The binder covers a largely helical surface in the C-terminal part of its target, where leucines, isoleucines and valines lie among polar and charged side chains. The target is a DNA-binding transcriptional regulator with an XRE-family HTH domain, from Halobacteroidaceae, and the binder is a 63-residue minibinder.

Target sequence: MLLKHRLKQLRTEKKLTQKELGDHLELTPATISFYEIGRRTPDYETLINISNYFDVSLDYLLGKTHIRNSQTAKYLKDLPSKIVNELSSEPENLNKLMQTIYVAKKNNIQIKGLVKVIESVINAIP

Starting binder sequence: MSLKEFVAQMSEEEREEYKDEAAEFTVDFIAENGKKLSKSSLIRFLFETLEFFVELLKREEEQ

Predicted complex (target, then binder):
Amino acid sequence: MLLKHRLKQLRTEKKLTQKELGDHLELTPATISFYEIGRRTPDYETLINISNYFDVSLDYLLGKTHIRNSQTAKYLKDLPSKIVNELSSEPENLNKLMQTIYVAKKNNIQIKGLVKVIESVINAIP
Amino acid sequence: MSLKEFVAQMSEEEREEYKDEAAEFTVDFIAENGKKLSKSSLIRFLFETLEFFVELLKREEEQ
Repeated sequence: MLLKHRLKQLRTEKKLTQKELGDHLELTPATISFYEIGRRTPDYETLINISNYFDVSLDYLLGKTHIRNSQTAKYLKDLPSKIVNELSSEPENLNKLMQTIYVAKKNNIQIKGLVKVIESVINAIP
Repeated sequence: MSLKEFVAQMSEEEREEYKDEAAEFTVDFIAENGKKLSKSSLIRFLFETLEFFVELLKREEEQ
């Protein structure tokens, strides 16, 4: 997925105008518009500023992954690889699973029981 | 009675024990019945269970 599509998606999800986003990133509304229609590519510093503002990875912005941010992505190692593979074609489900693990860890919830349930589901999938 | 109201009546220790019991029940249910369920049903069941665990043990902003 191209940067232009993901930038527009992130901006509209937060209900920001191009001017409001530009104010946060120190860019003109015209510059935001050029990024979103693909007529101009952000430089490296601007890409980092965009990723930090929306709390998403550069890999997500550039279309290399469907996982939005590195905080939840760190929990991929806590998951059996088979469930990650099974959900990889359905990025909403993978992001939901990652967010669930994040919330559990933020609340100091032991995830051992959650992992057992995930393993049981994996073993039942044909 | 809603799940949120039921959980609000429990101490933190009771919630933790209930979580462990619910996890074991779910594992046993899948072991007995999971082969009869479609992949989509299994994934839906998984997310319903995860949402239940999060809601059960989610700490509210406390004052």

All structures and effects on binding described here are computed predictions, not laboratory measurements. Each round applies one or more mutations to the working design, meaning the best binder so far, and compares the variant with it.

## Round 1: I43L+F47L

How would binding shift if the binder took on I43L+F47L? It is predicted to weaken, so the starting sequence remains the working design.

Both positions lie in the binder's third helix, where I43 rests against target L87 and F47 against target N93, K96 and L97. The variant cannot be placed on the target with confidence. Leucine keeps both sites hydrophobic, which suggests a problem of shape, but either mutation could be responsible.

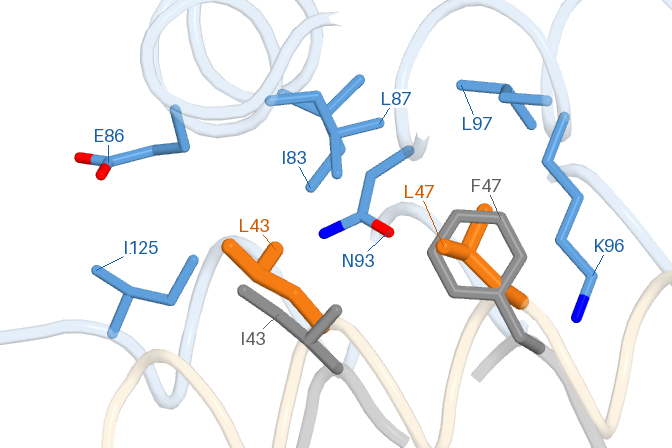
F47L and I43L, with old side chains in gray, new ones in orange, and target I83, E86, L87, N93, K96, L97 and I125 in blue. Each close-up shows one of several predicted models, with close polar atoms joined by dashes; the description keeps to bonds found in a majority of the models.

## Round 2: S2T+D20N+A23V

Does S2T+D20N+A23V damage binding? It doesn't; predicted binding improves, and all three mutations join the working design.

In the binder's second helix, A23 touches only target G113, while valine also reaches K116 and V117. Glycine has no side chain, so it plausibly leaves room for a larger neighbor. Elsewhere, binder V54 picks up target A104, and binder K58 meets target N107. Binder positions 2, in a loop, and 20, in the second helix, make no lasting contact before or after. A23V is thus the likeliest contributor, though it is not tested alone.

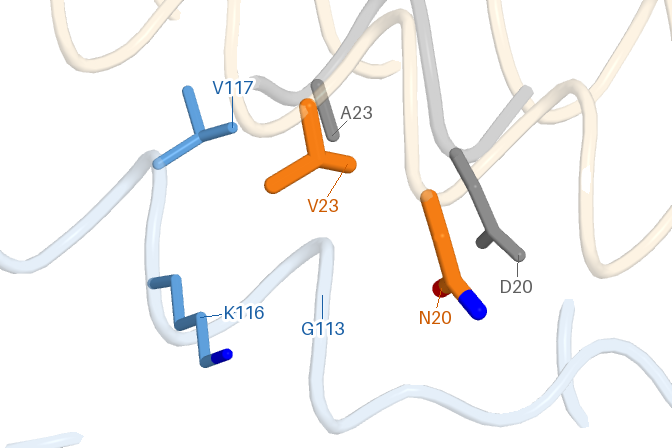
A23V and D20N, shown with target G113, K116 and V117.

## Round 3: L57F

Suppose L57F is introduced: what happens to binding? Modelled binding increases, and the mutation is carried forward.

Near the end of the binder's third helix, leucine and phenylalanine both lean on target I109. The broader ring may cover that hydrophobic side chain better, although the unchanged partner does not itself explain the gain.

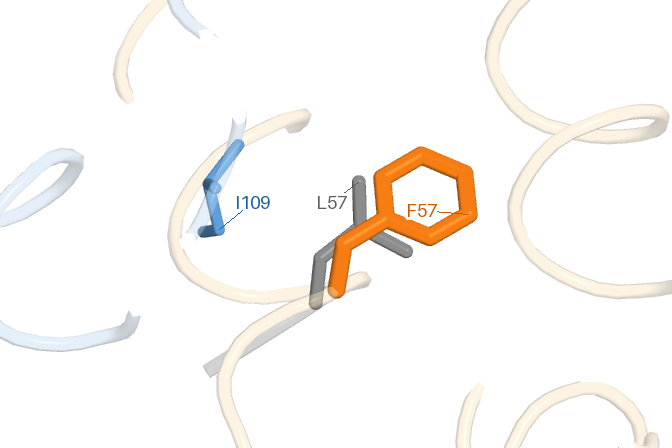
L57F beside target I109.

## Round 4: F47L+L50D

Does the F47L+L50D variant bind more tightly than the working design? No, it is predicted to bind far less tightly, and it is dropped.

In the third helix, binder F47 lies against target N93, K96 and L97, and binder L50 nestles among target L114, V117 and I118. No reliable arrangement emerges for the variant. Burying aspartate's charge among nonpolar groups is probably costly, but F47L may share the blame.

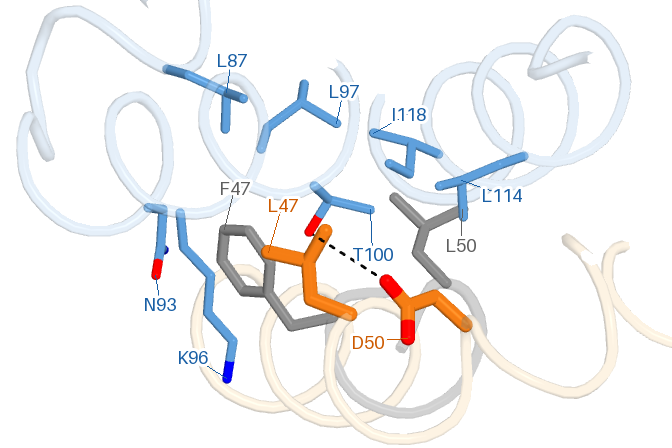
F47L and L50D with target L87, N93, K96, L97, T100, L114 and I118.

## Round 5: L42E

Is L42E one to keep or toss? Toss; computed binding worsens sharply.

L42, in the binder's third helix, sits against target A124 and I125, and with glutamate there the binder's placement becomes uncertain. Neither target side chain can offset a charge, so glutamate would likely give up water for little in return.

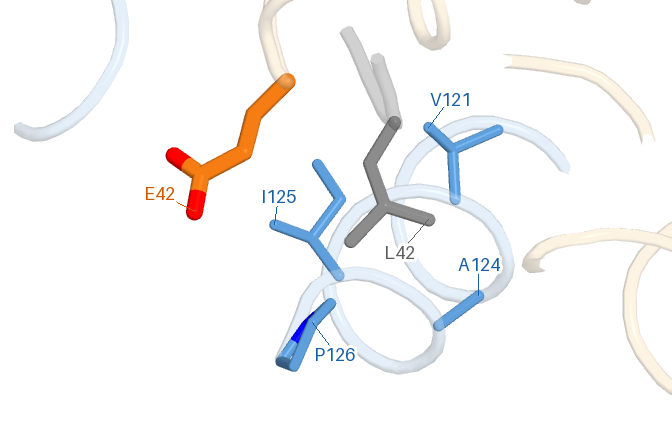
L42E with target V121, A124, I125 and P126.

## Round 6: L42K

Judge the L42K variant: does binding drop? Yes, it is predicted to drop steeply, so leucine stays.

The binder's contacts with target A124 and I125 again give way to an uncertain placement. Since charges of both signs fare badly, the likely requirement is a nonpolar side chain, and lysine's long hydrocarbon stem seems a poor substitute.

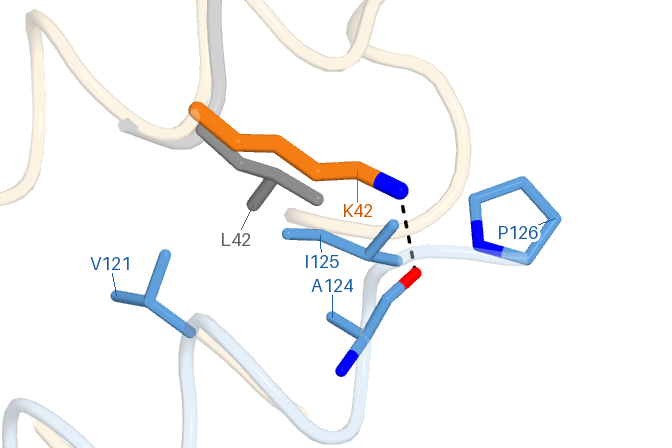
L42K with target V121, A124, I125 and P126.

## Round 7: I30A+R59H

How would binding respond to I30A+R59H? It is expected to weaken greatly, and neither mutation is kept.

Binder I30, in the second helix, covers target S120 and V121, whereas binder R59, in a loop, by now only grazes target N107. The variant yields no trustworthy complex. Trimming isoleucine to a methyl group could leave a gap in the interface, though the histidine's effect cannot be separated out.

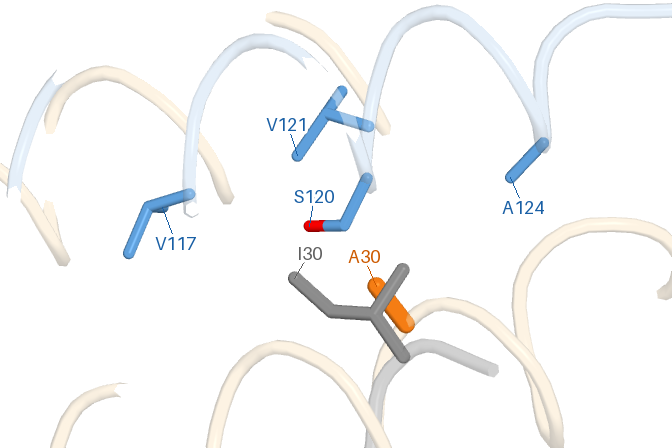
I30A with target V117, S120, V121 and A124.

## Round 8: I30V

Does I30V harm binding? It doesn't; predicted binding is about the same, and the working design retains isoleucine.

Valine is one carbon smaller but similarly branched, and it still meets target S120 and V121. Binder V54 also gains a contact with target I109. The smaller side chain apparently supplies enough nonpolar surface here.

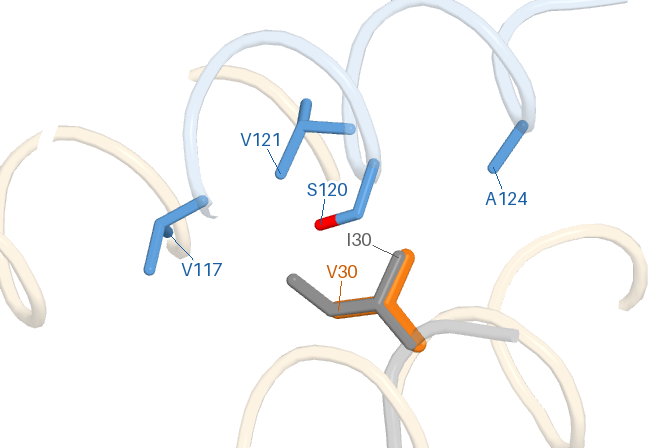
I30V with target V117, S120, V121 and A124.

## Round 9: L42V+E51S

What happens to binding when L42V+E51S goes in? Modelled binding decreases a great deal, and the pair is discarded.

Both mutations alter the third helix, where binder L42 touches target A124 and I125 and binder E51 forms a salt bridge with target K96. Valine has less reach than leucine, and serine has no charge to pair with lysine. Either loss could matter, and the variant's position is too uncertain to show which contacts survive.

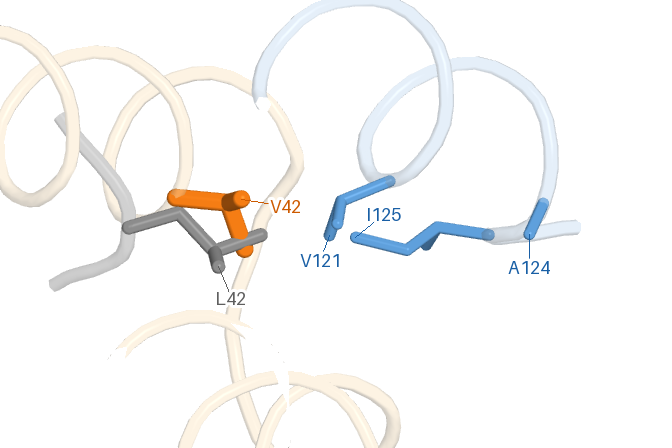
L42V with target V121, A124 and I125.

## Round 10: E61D

Does the E61D variant hold the target more tightly than the working design? No, about as tightly in the prediction, so E61 stays.

This residue in the binder's terminal loop only brushes target K106, and the shorter aspartate has no persistent partner. So marginal a contact probably contributes little.

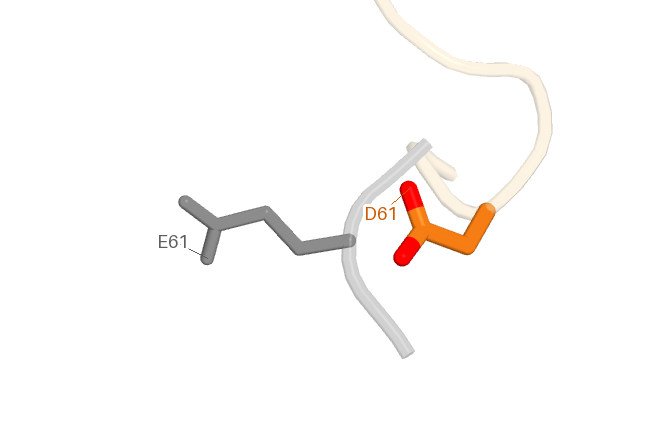
E61D, with the old binder laid onto the new pose and no target residue close enough to draw.

## Round 11: K19F+F47I

For binding, is K19F+F47I a keep or a toss? Keep; predicted binding improves, and both mutations enter the working design.

Binder K19, in the second helix, touches target I109 in the starting design but has no stable contact by this stage. Phenylalanine there reaches target I109, Q110, G113 and L114, a mostly nonpolar patch that should suit a ring. At binder position 47, isoleucine holds on to target N93 and K96 but loses L97.

Meanwhile, binder V54 gains target T100 and I109, and the salt bridge from binder E51 to target K96 disappears. The new ring's packing may outweigh the losses, but the credit belongs to the pair.

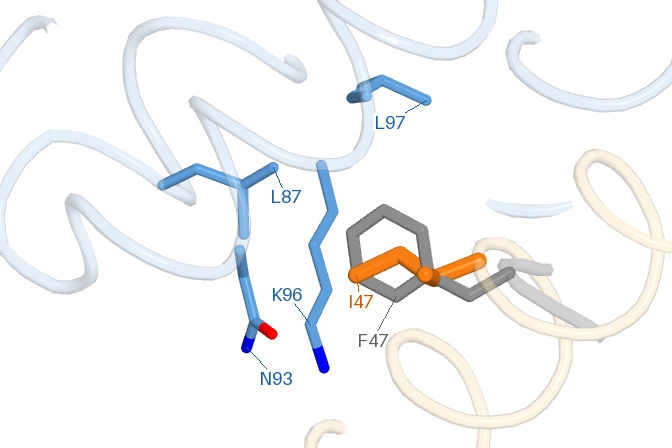
F47I with target L87, N93, K96 and L97.

## Round 12: T26K+E48D

Consider T26K+E48D: does binding fall? Yes, computed binding falls a long way, and the working design stands.

Binder T26, in the second helix, rests on target V117, a contact that lysine does not maintain. In the third helix, binder D48 forms a salt bridge with target K96, where E48 has no regular partner.

The whole binder also shifts: its F19 trades target I109 and G113 for V117, its V23 leaves G113, and its E12 and E16 settle against target Q110 and G113, respectively. A long, charged side chain may fit poorly against V117, though E48D could also contribute to the movement.

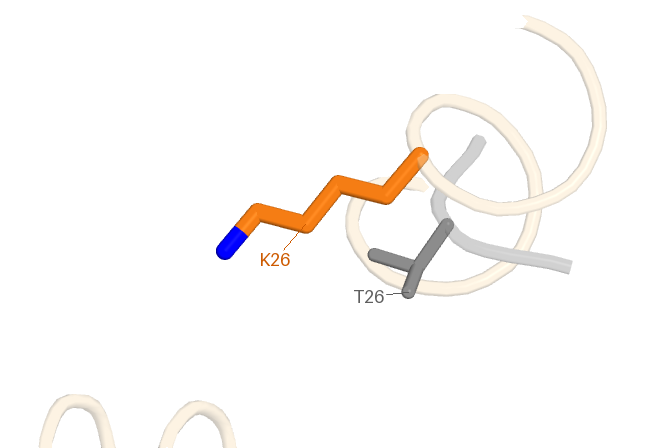
T26K, with the old binder overlaid on the new pose and no target residue near enough to show.

## Round 13: F6R+E24D+F25E

How would binding change with F6R+E24D+F25E? It is predicted to change very little, and the mutations are not adopted.

Binder positions 6, in the first helix, and 25, in the second, have no consistent target contact as either aromatic or charged residues. At binder position 24, aspartate preserves glutamate's salt bridge with target K116. These swaps probably pass because the interface sees much the same chemistry.

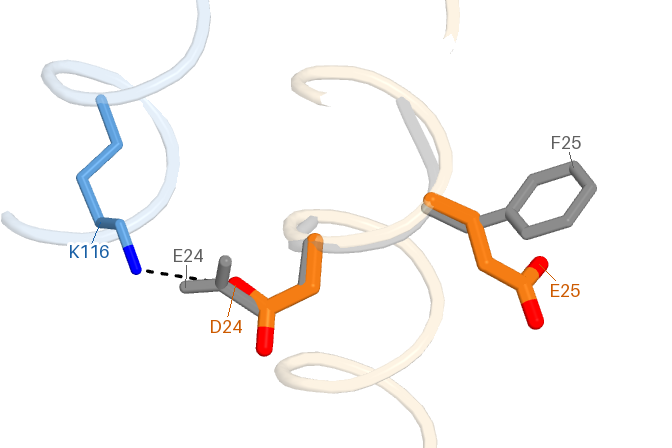
E24D and F25E, shown with target K116.

## Round 14: I30V

Does I30V damage binding now that the binder carries F19 and I47? It doesn't; modelled binding is essentially stable, and I30 remains.

As in round 8, valine takes over isoleucine's contacts with target S120 and V121, suggesting that the extra carbon adds little in either background.

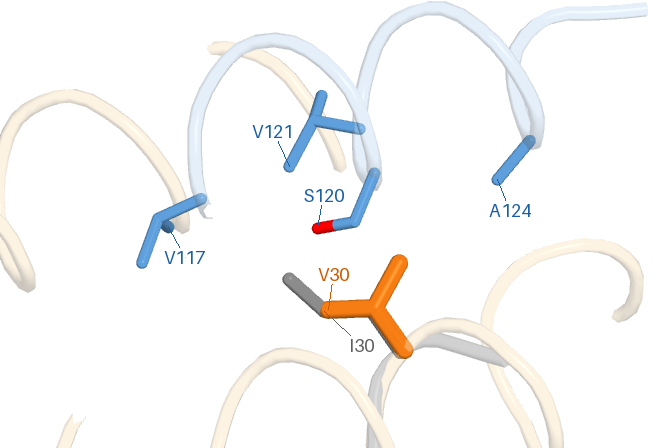
I30V beside target V117, S120, V121 and A124.

## Round 15: T26K+I30V

If the binder receives T26K+I30V, what happens to binding? Predicted binding decreases sharply, and the variant is set aside.

Binder position 26 loses target V117, and position 30 loses target S120 and V121. The binder shifts, with the same gains and losses at its E12, E16, F19 and V23 as in round 12. Because I30V alone is tolerated and both shifted variants carry T26K, the lysine is the likely cause.

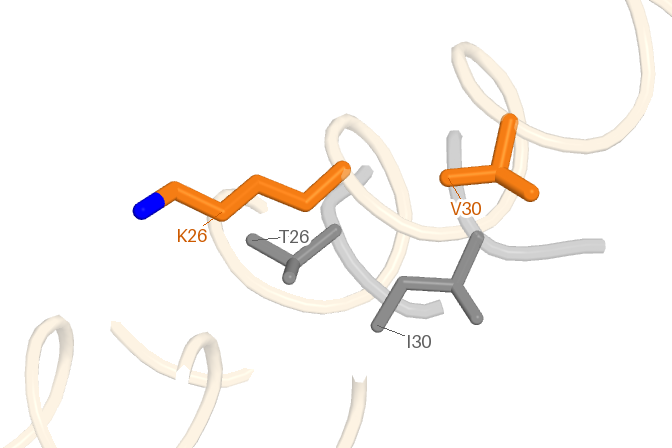
I30V and T26K, with the old binder laid onto the new pose and no target residue within drawing distance.

## Round 16: E21R+I30V+E51Q

Does E21R+I30V+E51Q bind more tightly than the working design? No, far less tightly according to the prediction, so it is not kept.

Binder position 21, in the second helix, has no steady partner in either form. Binder V30 loses target S120 and only skims V121, which binder L42 now contacts. Binder Q51 lies against target K96, whereas E51 lightly touches K96 and T100.

These modest changes do not explain so large a loss. E21R and E51Q both make the binder more positive, which might be unfavorable near the target's lysines, but neither is tested alone.

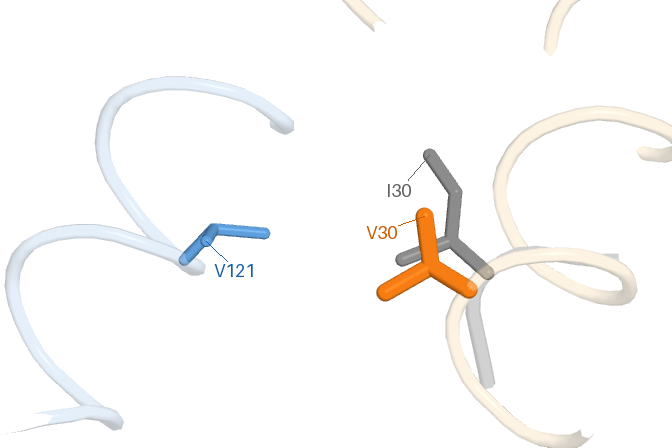
I30V with target V121, the old binder superimposed on the new pose.

## The resulting design

The best design overall comes from round 11. It carries S2T+K19F+D20N+A23V+F47I+L57F and is predicted to bind far better than the start, with a confidently modelled interface.

Final binder sequence: MTLKEFVAQMSEEEREEYFNEAVEFTVDFIAENGKKLSKSSLIRFLIETLEFFVELFKREEEQ

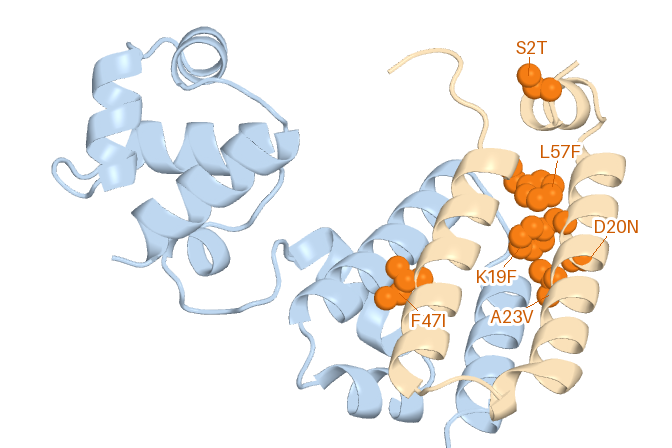
The whole final complex, with the target in pale blue, the binder in pale orange and side chains that differ from the start as orange spheres.

The predictions favor a broad, mostly nonpolar face built from the binder's second and third helices. On the second, they favor an aromatic F19 beside target I109 and L114, a compact V23 over target G113, and T26 and V27 against target V117. Binder position 30 accepts isoleucine or, as a lone change, valine against target S120 and V121. Either acidic residue at binder position 24 can pair with target K116.

On the third helix, the favored binder places L42 against target A124 and I125, I43 against L87, and L46, L50 and F53 along the hydrophobic stretch from target L114 to V121. Binder V54 and F57 cover the region around target I109, with phenylalanine preferred to leucine at 57. Binder position 47 need not be aromatic, at least alongside F19, although both variants with leucine there fare worse.

Above all, the predictions argue against a charge of either sign at binder position 42 and against lysine at 26. With less certainty, since these mutations come with others, they also discourage aspartate at 50, alanine at 30, valine at 42 and removing the negative charge at 51.